# Tuning a nanobody against an ArsR family regulator

The starting design is a 121-residue nanobody, modelled against helices and nearby loops of an ArsR family transcriptional regulator from Methylococcaceae. Its structures and every gain or loss in binding are computed, not measured.

Target sequence, possibly a single domain: MTKQIDLAAEIRRLHLLKTLQVASGYRASADLLKMALQNMGDAAPTSVIKADLAWLEQLGLVSTTEHSGMTIALLRNEGVDVASGTSVVPGIARAQPE

Starting nanobody, numbered sequentially rather than by an antibody scheme: QVQLQESGGGLVQAGGSLRLSCAASGRTFRIFATGWFRQAPGKEREFVAAIYSFGGSTNYADSVKGRFTISRDNAKNTVYLQMNSLKPEDTAVYYCAANVVDGNSLRYRYWGQGTQVTVSS

Structure prediction before any mutation:
């Protein structure tokens, strides 16, 4: 039970990084990230998305700014390595090379 | 940009099978999802299936669930649509499209030219 919950969060965090990786300029708003996850069937509330982004920022994988009440995430170089599977970080699902 | 080329269309009897291919080239690293759409004469284009570039997630229109399977071969930059148990109402031009993340939007921005599928009764 706890392991399944952790796995879902780990997969969601990878999907956030991968969405940023394909986004123009490696940046996206939290709203856009939420829509992307909804589109792929991995929907999560705004509060969960923001918590994941804060967690990823503490690890140096993304940076965030606030702009008119909207969180904007930017993927950092370290985050690119995790998204591609070059680096592995506990708490984030491992990207498969392909 | 991204270029998409469909193949595999043709004439098939009801109950038969076809596999469509969508080969992607260009800036394929920008693709968030690849989808199949279809348009029958006199009808609006409708969604058929999508596969996401990561995570293995798929999405299907209700009318094709259980009969169609979408899959991806990343080494070939190709997405496939396996269509089984085909019905005359599946007759349409099938289009492959690439969904990209651009600024603050998600949209199917890049489209192939289409491949005809005709299912005879």
């Amino acid at each position: 039970m706890t392991k399944q919950i952790d796995l879902a969060a780990e997969i969601r965090r990878l999907h956030l990084l991968k969405t940023l990786q394909v986004a123009s300029g490696y940046r996206a708003s939290a709203d856009l990230l939420k829509m992307a996850l909804q589109n792929m069937g991995d929907a999560a509330p705004t509060s969960v998305i923001k918590a994941d982004l804060a967690w990823l920022e503490q690890l140096g994988l993304v940076s965030t700014t606030e702009h008119s009440g909207m969180t904007i995430a930017l993927l950092r170089n370290e985050g690119v390595d995790v998204a591609s599977g070059t680096s592995v970080v506990p708490g984030i699902a491992r990207a498969q090379p392909e | 940009q991204v270029q998409l080329q469909e193949s595999g269309g043709g004439l098939v009897q009801a109950g038969g099978s076809l596999r469509l291919s969508c080969a992607a080239s260009g800036r394929t690293f920008r693709i968030f999802a690849t989808g199949w759409f279809r348009q029958a004469p006199g009808k609006e284009r409708e969604f058929v299936a999508a596969i996401y570039s990561f995570g293995g997630s798929t999405n299907y229109a209700d009318s094709v669930k259980g009969r169609f399977t979408i899959s991806r071969d990343n080494a070939k930059n190709t997405v496939y649509l396996q269509m089984n148990s085909l019905k005359p109402e599946d007759t349409a031009v099938y289009y492959c499209a690439a969904n990209v993340v651009d600024g603050n939007s998600l949209r199917y921005r890049y489209w192939g030219q289409g491949t005809q599928v005709t299912v005879s009764s």

CDR1 and CDR2 rest F32, Y52 and F54 on helical target residues, including T19, A36, N39 and M40. CDR3 sets V101 against the target's A23 and L32, and L106 against its M35 and A36. Each step mutates the incumbent, the best design so far.

## Step 1: R109→K

R109 in CDR3 has no lasting contact with the target. Does swapping it for lysine matter?

Result: The mutation is predicted to be tolerated, and the incumbent stays. Lysine keeps the positive charge and likewise stays clear of the target.

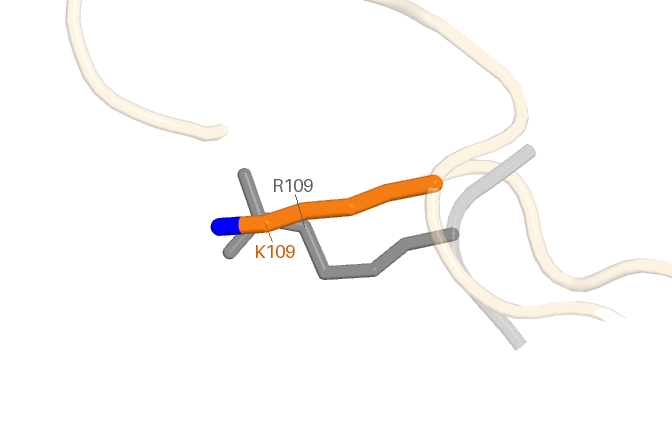
R109→K, with no target residue near enough to draw; close-ups show the old side chain in gray, the new in orange and target residues in blue. These views use one predicted model apiece and draw its polar contacts as dashes; only those that persist from model to model count as bonds in the text.

## Step 2: N99→Q

N99 in CDR3 only grazes the target's N39. What does a slightly longer amide side chain do?

Result: It is expected to help greatly, and Q99 is carried forward. Glutamine still only grazes N39, so the effect may be indirect. F32 trades packing on the target's N39 for V22, S57 packs on its M40, and Y52 loses its hydrogen bond to the N39 side chain.

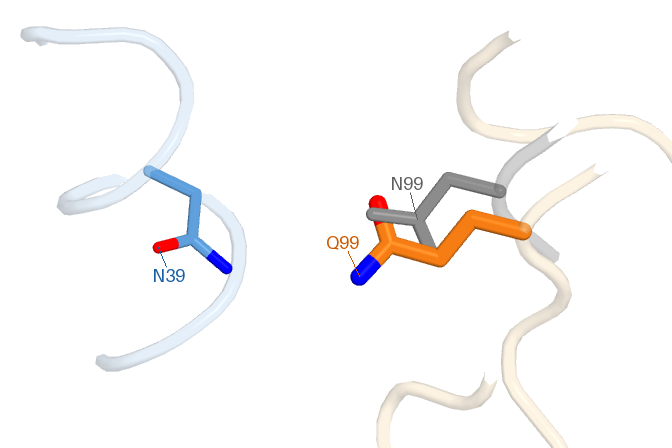
N99→Q beside the target's N39.

## Step 3: R30→G

R30 in CDR1 hydrogen-bonds to the target's backbone at V22 and A23. Can glycine take its place?

Result: This is predicted to be very damaging, so R30 remains. Glycine just brushes V22, and S57 loses its packing on the target's M40. Having no side chain, glycine may also leave CDR1 too flexible.

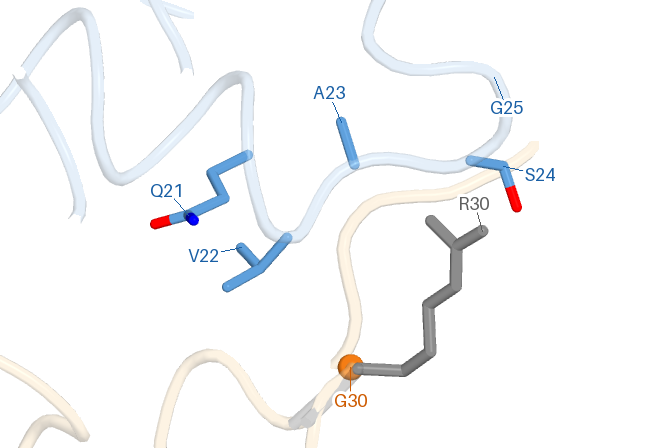
R30→G near target residues Q21 to G25.

## Step 4: V101→I

V101 in CDR3 packs against the target's A23 and L32, and its backbone hydrogen-bonds to that of S24. What happens with the slightly larger isoleucine?

Result: The prediction is that it is advantageous, and the incumbent now carries Q99 and I101. Those contacts persist, while D102 gains packing and a hydrogen bond with the target's S24, and N104 bonds to its S29 backbone. Isoleucine probably fills the hydrophobic site better, settling the loop.

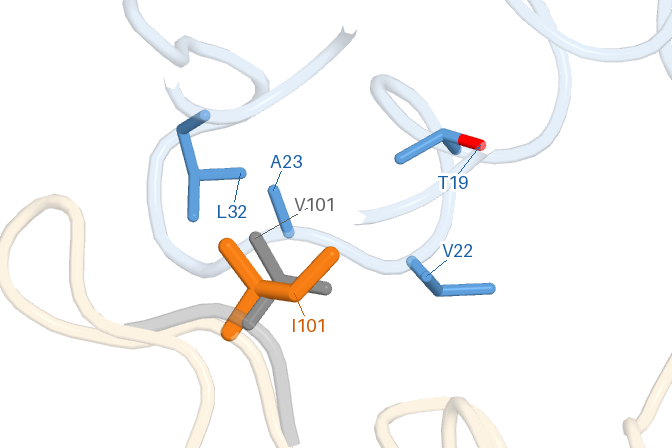
V101→I among the target's T19, V22, A23 and L32.

## Step 5: F32→I

F32 in CDR1 lies against the target's V22, A36 and M40. How does isoleucine compare?

Result: Expect it to hurt badly; F32 is retained. Isoleucine reaches only M40. Y52 loses its hydrogen bond to the target's N39 backbone, and I101 and D102 lose theirs to its S24. The broad ring seems to span a surface that a smaller side chain cannot, supporting the neighbouring loops.

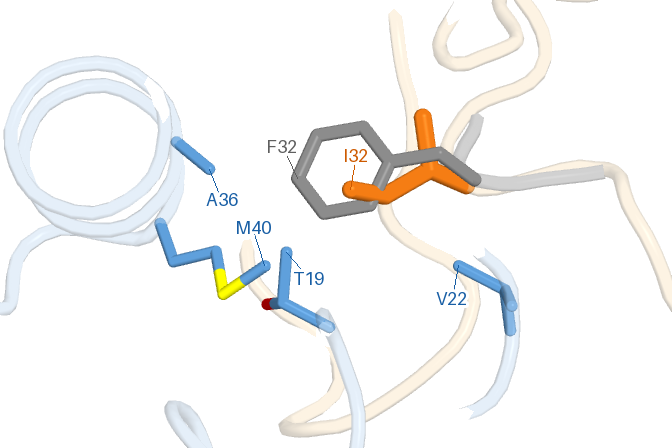
F32→I with the target's T19, V22, A36 and M40.

## Step 6: G55→D

G55 in CDR2 lightly touches the target's H15 and M40. What does aspartate bring?

Result: The mutation is predicted to be highly damaging and is dropped. Aspartate makes the same faint contacts. Although new contacts appear elsewhere, S57 and N59 lose their hydrogen bonds to the target's backbone at M40 and N39. A charge beside hydrophobic M40 may unsettle the loop.

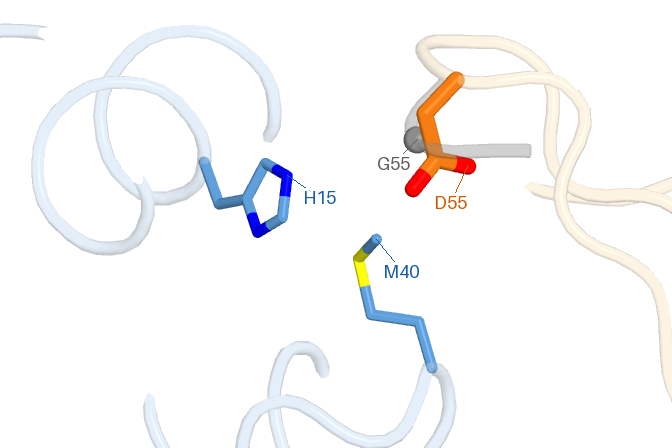
G55→D next to the target's H15 and M40.

## Step 7: N59→R

N59 in CDR2 hydrogen-bonds to the backbone of the target's N39. What if it becomes a long, charged arginine?

Result: Little change is predicted, and the incumbent holds. Arginine makes the same bond, suggesting that a hydrogen-bond donor matters more here than length.

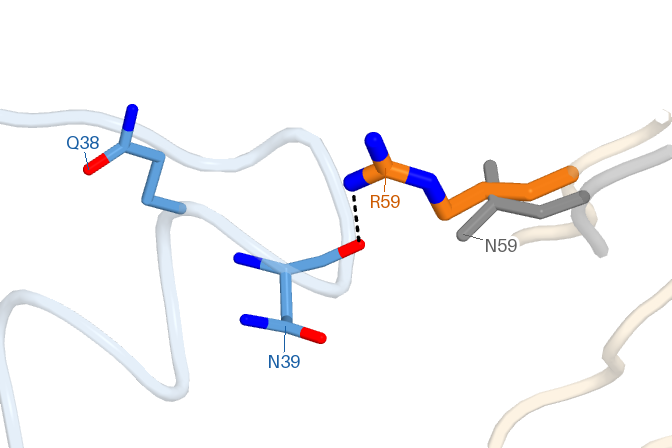
N59→R by the target's Q38 and N39.

## Step 8: I31→F

I31 in CDR1 has only glancing contact with the target's V22. What does an aromatic ring do here?

Result: It is expected to hurt, so I31 stays. The ring gets no better hold on V22, and N59 loses its bond to the target's N39 backbone. The local contacts offer no clear explanation.

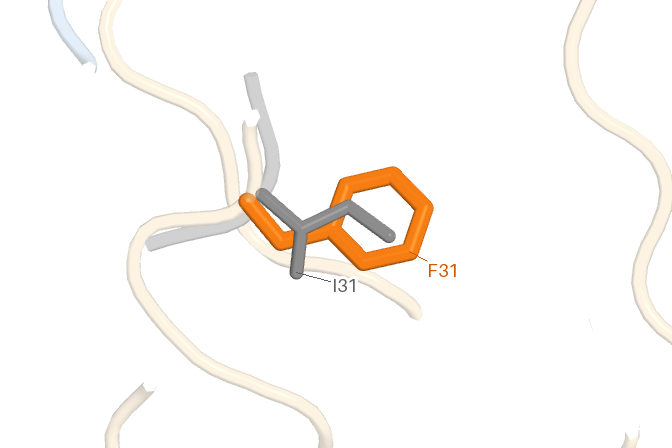
I31→F, with no target residue close enough to show.

## Step 9: R30→S

In the current incumbent, R30 hydrogen-bonds to the backbone of the target's Q21. How does serine fare?

Result: Serine is predicted to be tolerated but is not adopted. It merely skims the target's V22, so arginine's bond appears dispensable. Glycine's cost may therefore have come from flexibility, although it was tested in an earlier incumbent.

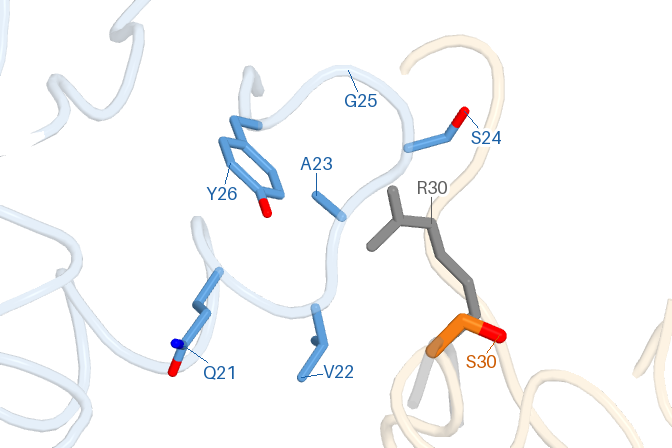
R30→S near target residues Q21 to Y26.

## Step 10: F29→L

F29 in CDR1 scarcely meets the target's V22. Does replacing it with leucine make a difference?

Result: The mutation is expected neither to help nor to hurt, and F29 is kept. Leucine is just as peripheral and probably preserves enough hydrophobic bulk.

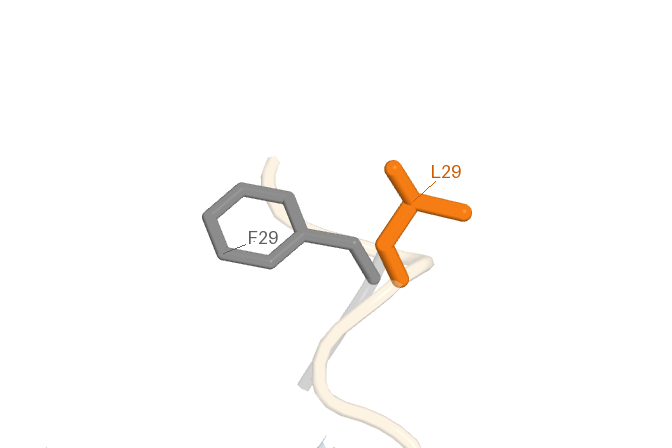
F29→L, with no target residue within drawing range.

## Step 11: G55→A

G55 still sits at the fringe of the target's H15 and M40. What comes of adding a methyl group?

Result: Alanine is predicted to be tolerated, leaving the incumbent in place. It packs on M40, while D102 loses its contacts with the target's S24. Aspartate's trouble was thus more likely charge or size than a strict need for glycine.

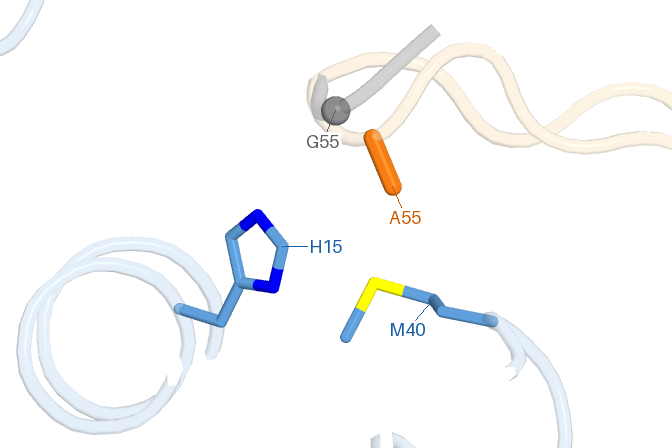
G55→A alongside the target's H15 and M40.

## Step 12: I101→F

I101 rests on the target's A23 and L32 and shares a backbone hydrogen bond with its S24. How does the site respond to phenylalanine?

Result: Predicted binding suffers heavily from this damaging change, and I101 stays. The complex cannot be modelled reliably, so its contacts are unknown. The ring may be too bulky for the site.

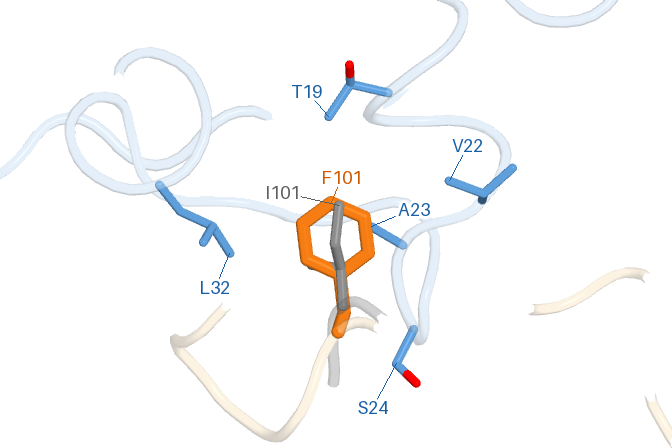
I101→F amid the target's T19, V22, A23, S24 and L32.

## Step 13: Y52→I

Y52 in CDR2 packs on the target's N39 and M40 and hydrogen-bonds to the N39 backbone. What follows if isoleucine replaces it?

Result: The swap is predicted to be tolerated, and the incumbent is unchanged. Isoleucine keeps the packing without the bond, so hydrophobic cover seems sufficient. F32 gains contact with the target's N39, while F54 loses its T19 contact and L106 its A36 contact.

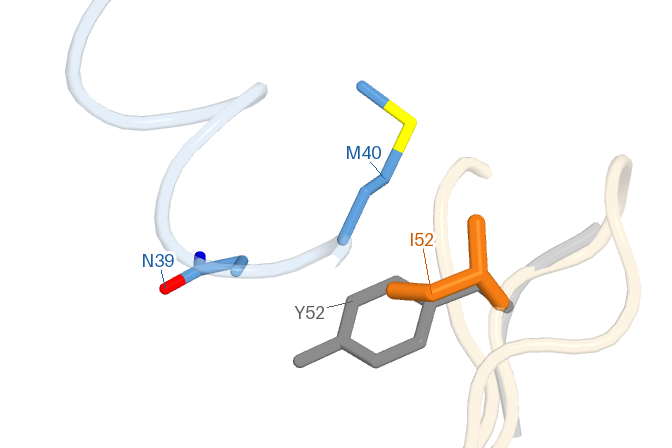
Y52→I against the target's N39 and M40.

## Step 14: I31→T

I31 hardly reaches the target's V22. What about the smaller, polar threonine?

Result: Threonine is predicted to be damaging and is set aside. Its contact with V22 remains faint. R30 now packs on the target's V22 and Y26, but N59 again loses its backbone partner, the target's N39. With both larger and smaller replacements faring worse, isoleucine may help shape CDR1.

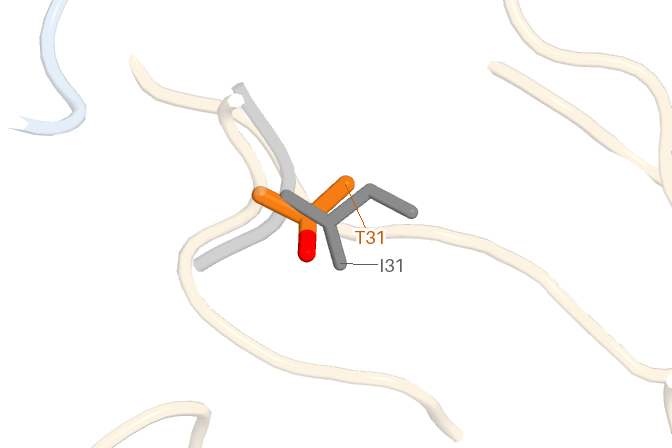
I31→T, with no target residue near enough to appear.

## Step 15: I101→K

I101 contacts the target's A23 and L32 with its side chain and S24 with its backbone. How does lysine behave there?

Result: It is expected to hurt severely and is discarded. No dependable binding pose emerges. Placing a long, charged side chain on this hydrophobic patch is plausibly costly.

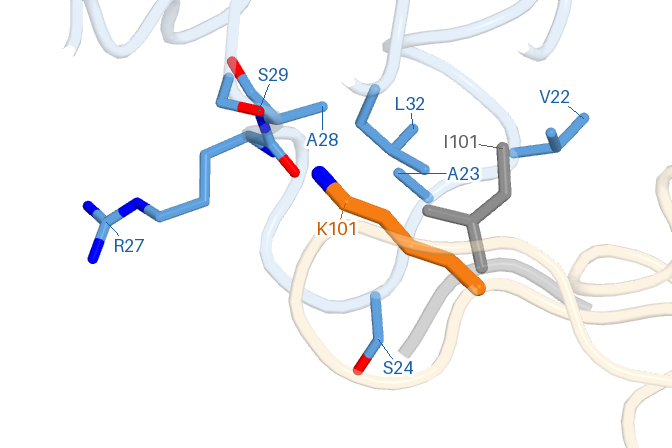
I101→K laid onto the incumbent's pose, near target residues including A23, S24, S29 and L32.

## Step 16: S57→I

S57 in CDR2 hydrogen-bonds to the backbone of the target's M40. What happens when isoleucine replaces it?

Result: The predicted effect is neutral, so S57 stays. Isoleucine packs on M40 instead, and Y52, N74 and L106 gain target contacts, perhaps offsetting the lost bond.

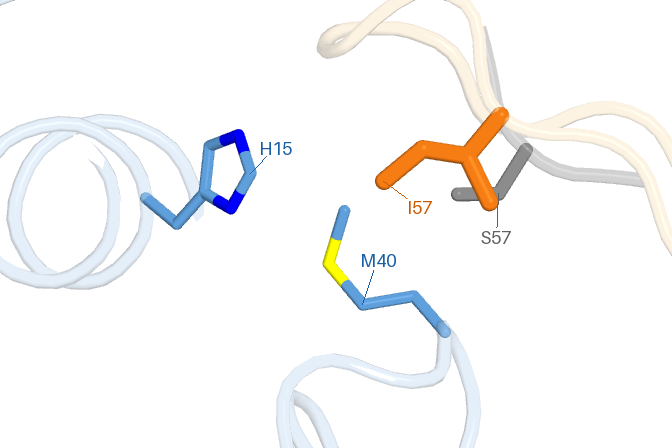
S57→I near the target's H15 and M40.

## What the target wants

The best design carries N99→Q and V101→I. It is predicted to bind far better than the start, with a confidently modelled interface.

Final nanobody: QVQLQESGGGLVQAGGSLRLSCAASGRTFRIFATGWFRQAPGKEREFVAAIYSFGGSTNYADSVKGRFTISRDNAKNTVYLQMNSLKPEDTAVYYCAAQVIDGNSLRYRYWGQGTQVTVSS

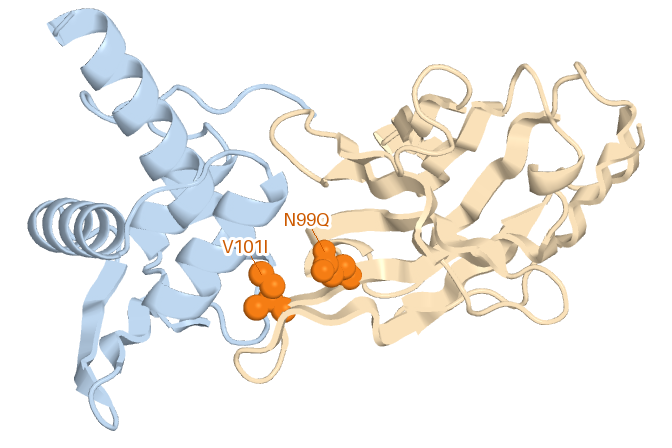
The final complex, with the target in pale blue, the nanobody in pale orange and the mutated side chains as orange spheres.

The predictions favor well-fitted hydrophobic side chains at the centre: phenylalanine at binder position 32, spanning the target's V22, A36 and M40, and isoleucine at 101, on its A23 and L32. The binder's F54 and L106 add helix packing, and D102 and N104 bond to the target's S24 and S29, though none of these four was varied. Despite little direct contact, glutamine is favored at binder position 99 and isoleucine at 31.

The edges look more forgiving: binder position 52 accepts tyrosine or isoleucine, 57 serine or isoleucine, 59 asparagine or arginine, 30 arginine or serine, and 55 glycine or alanine. The predictions argue against glycine at 30, aspartate at 55, shrinking the ring at 32 to isoleucine, and a bulky ring or positive charge at 101.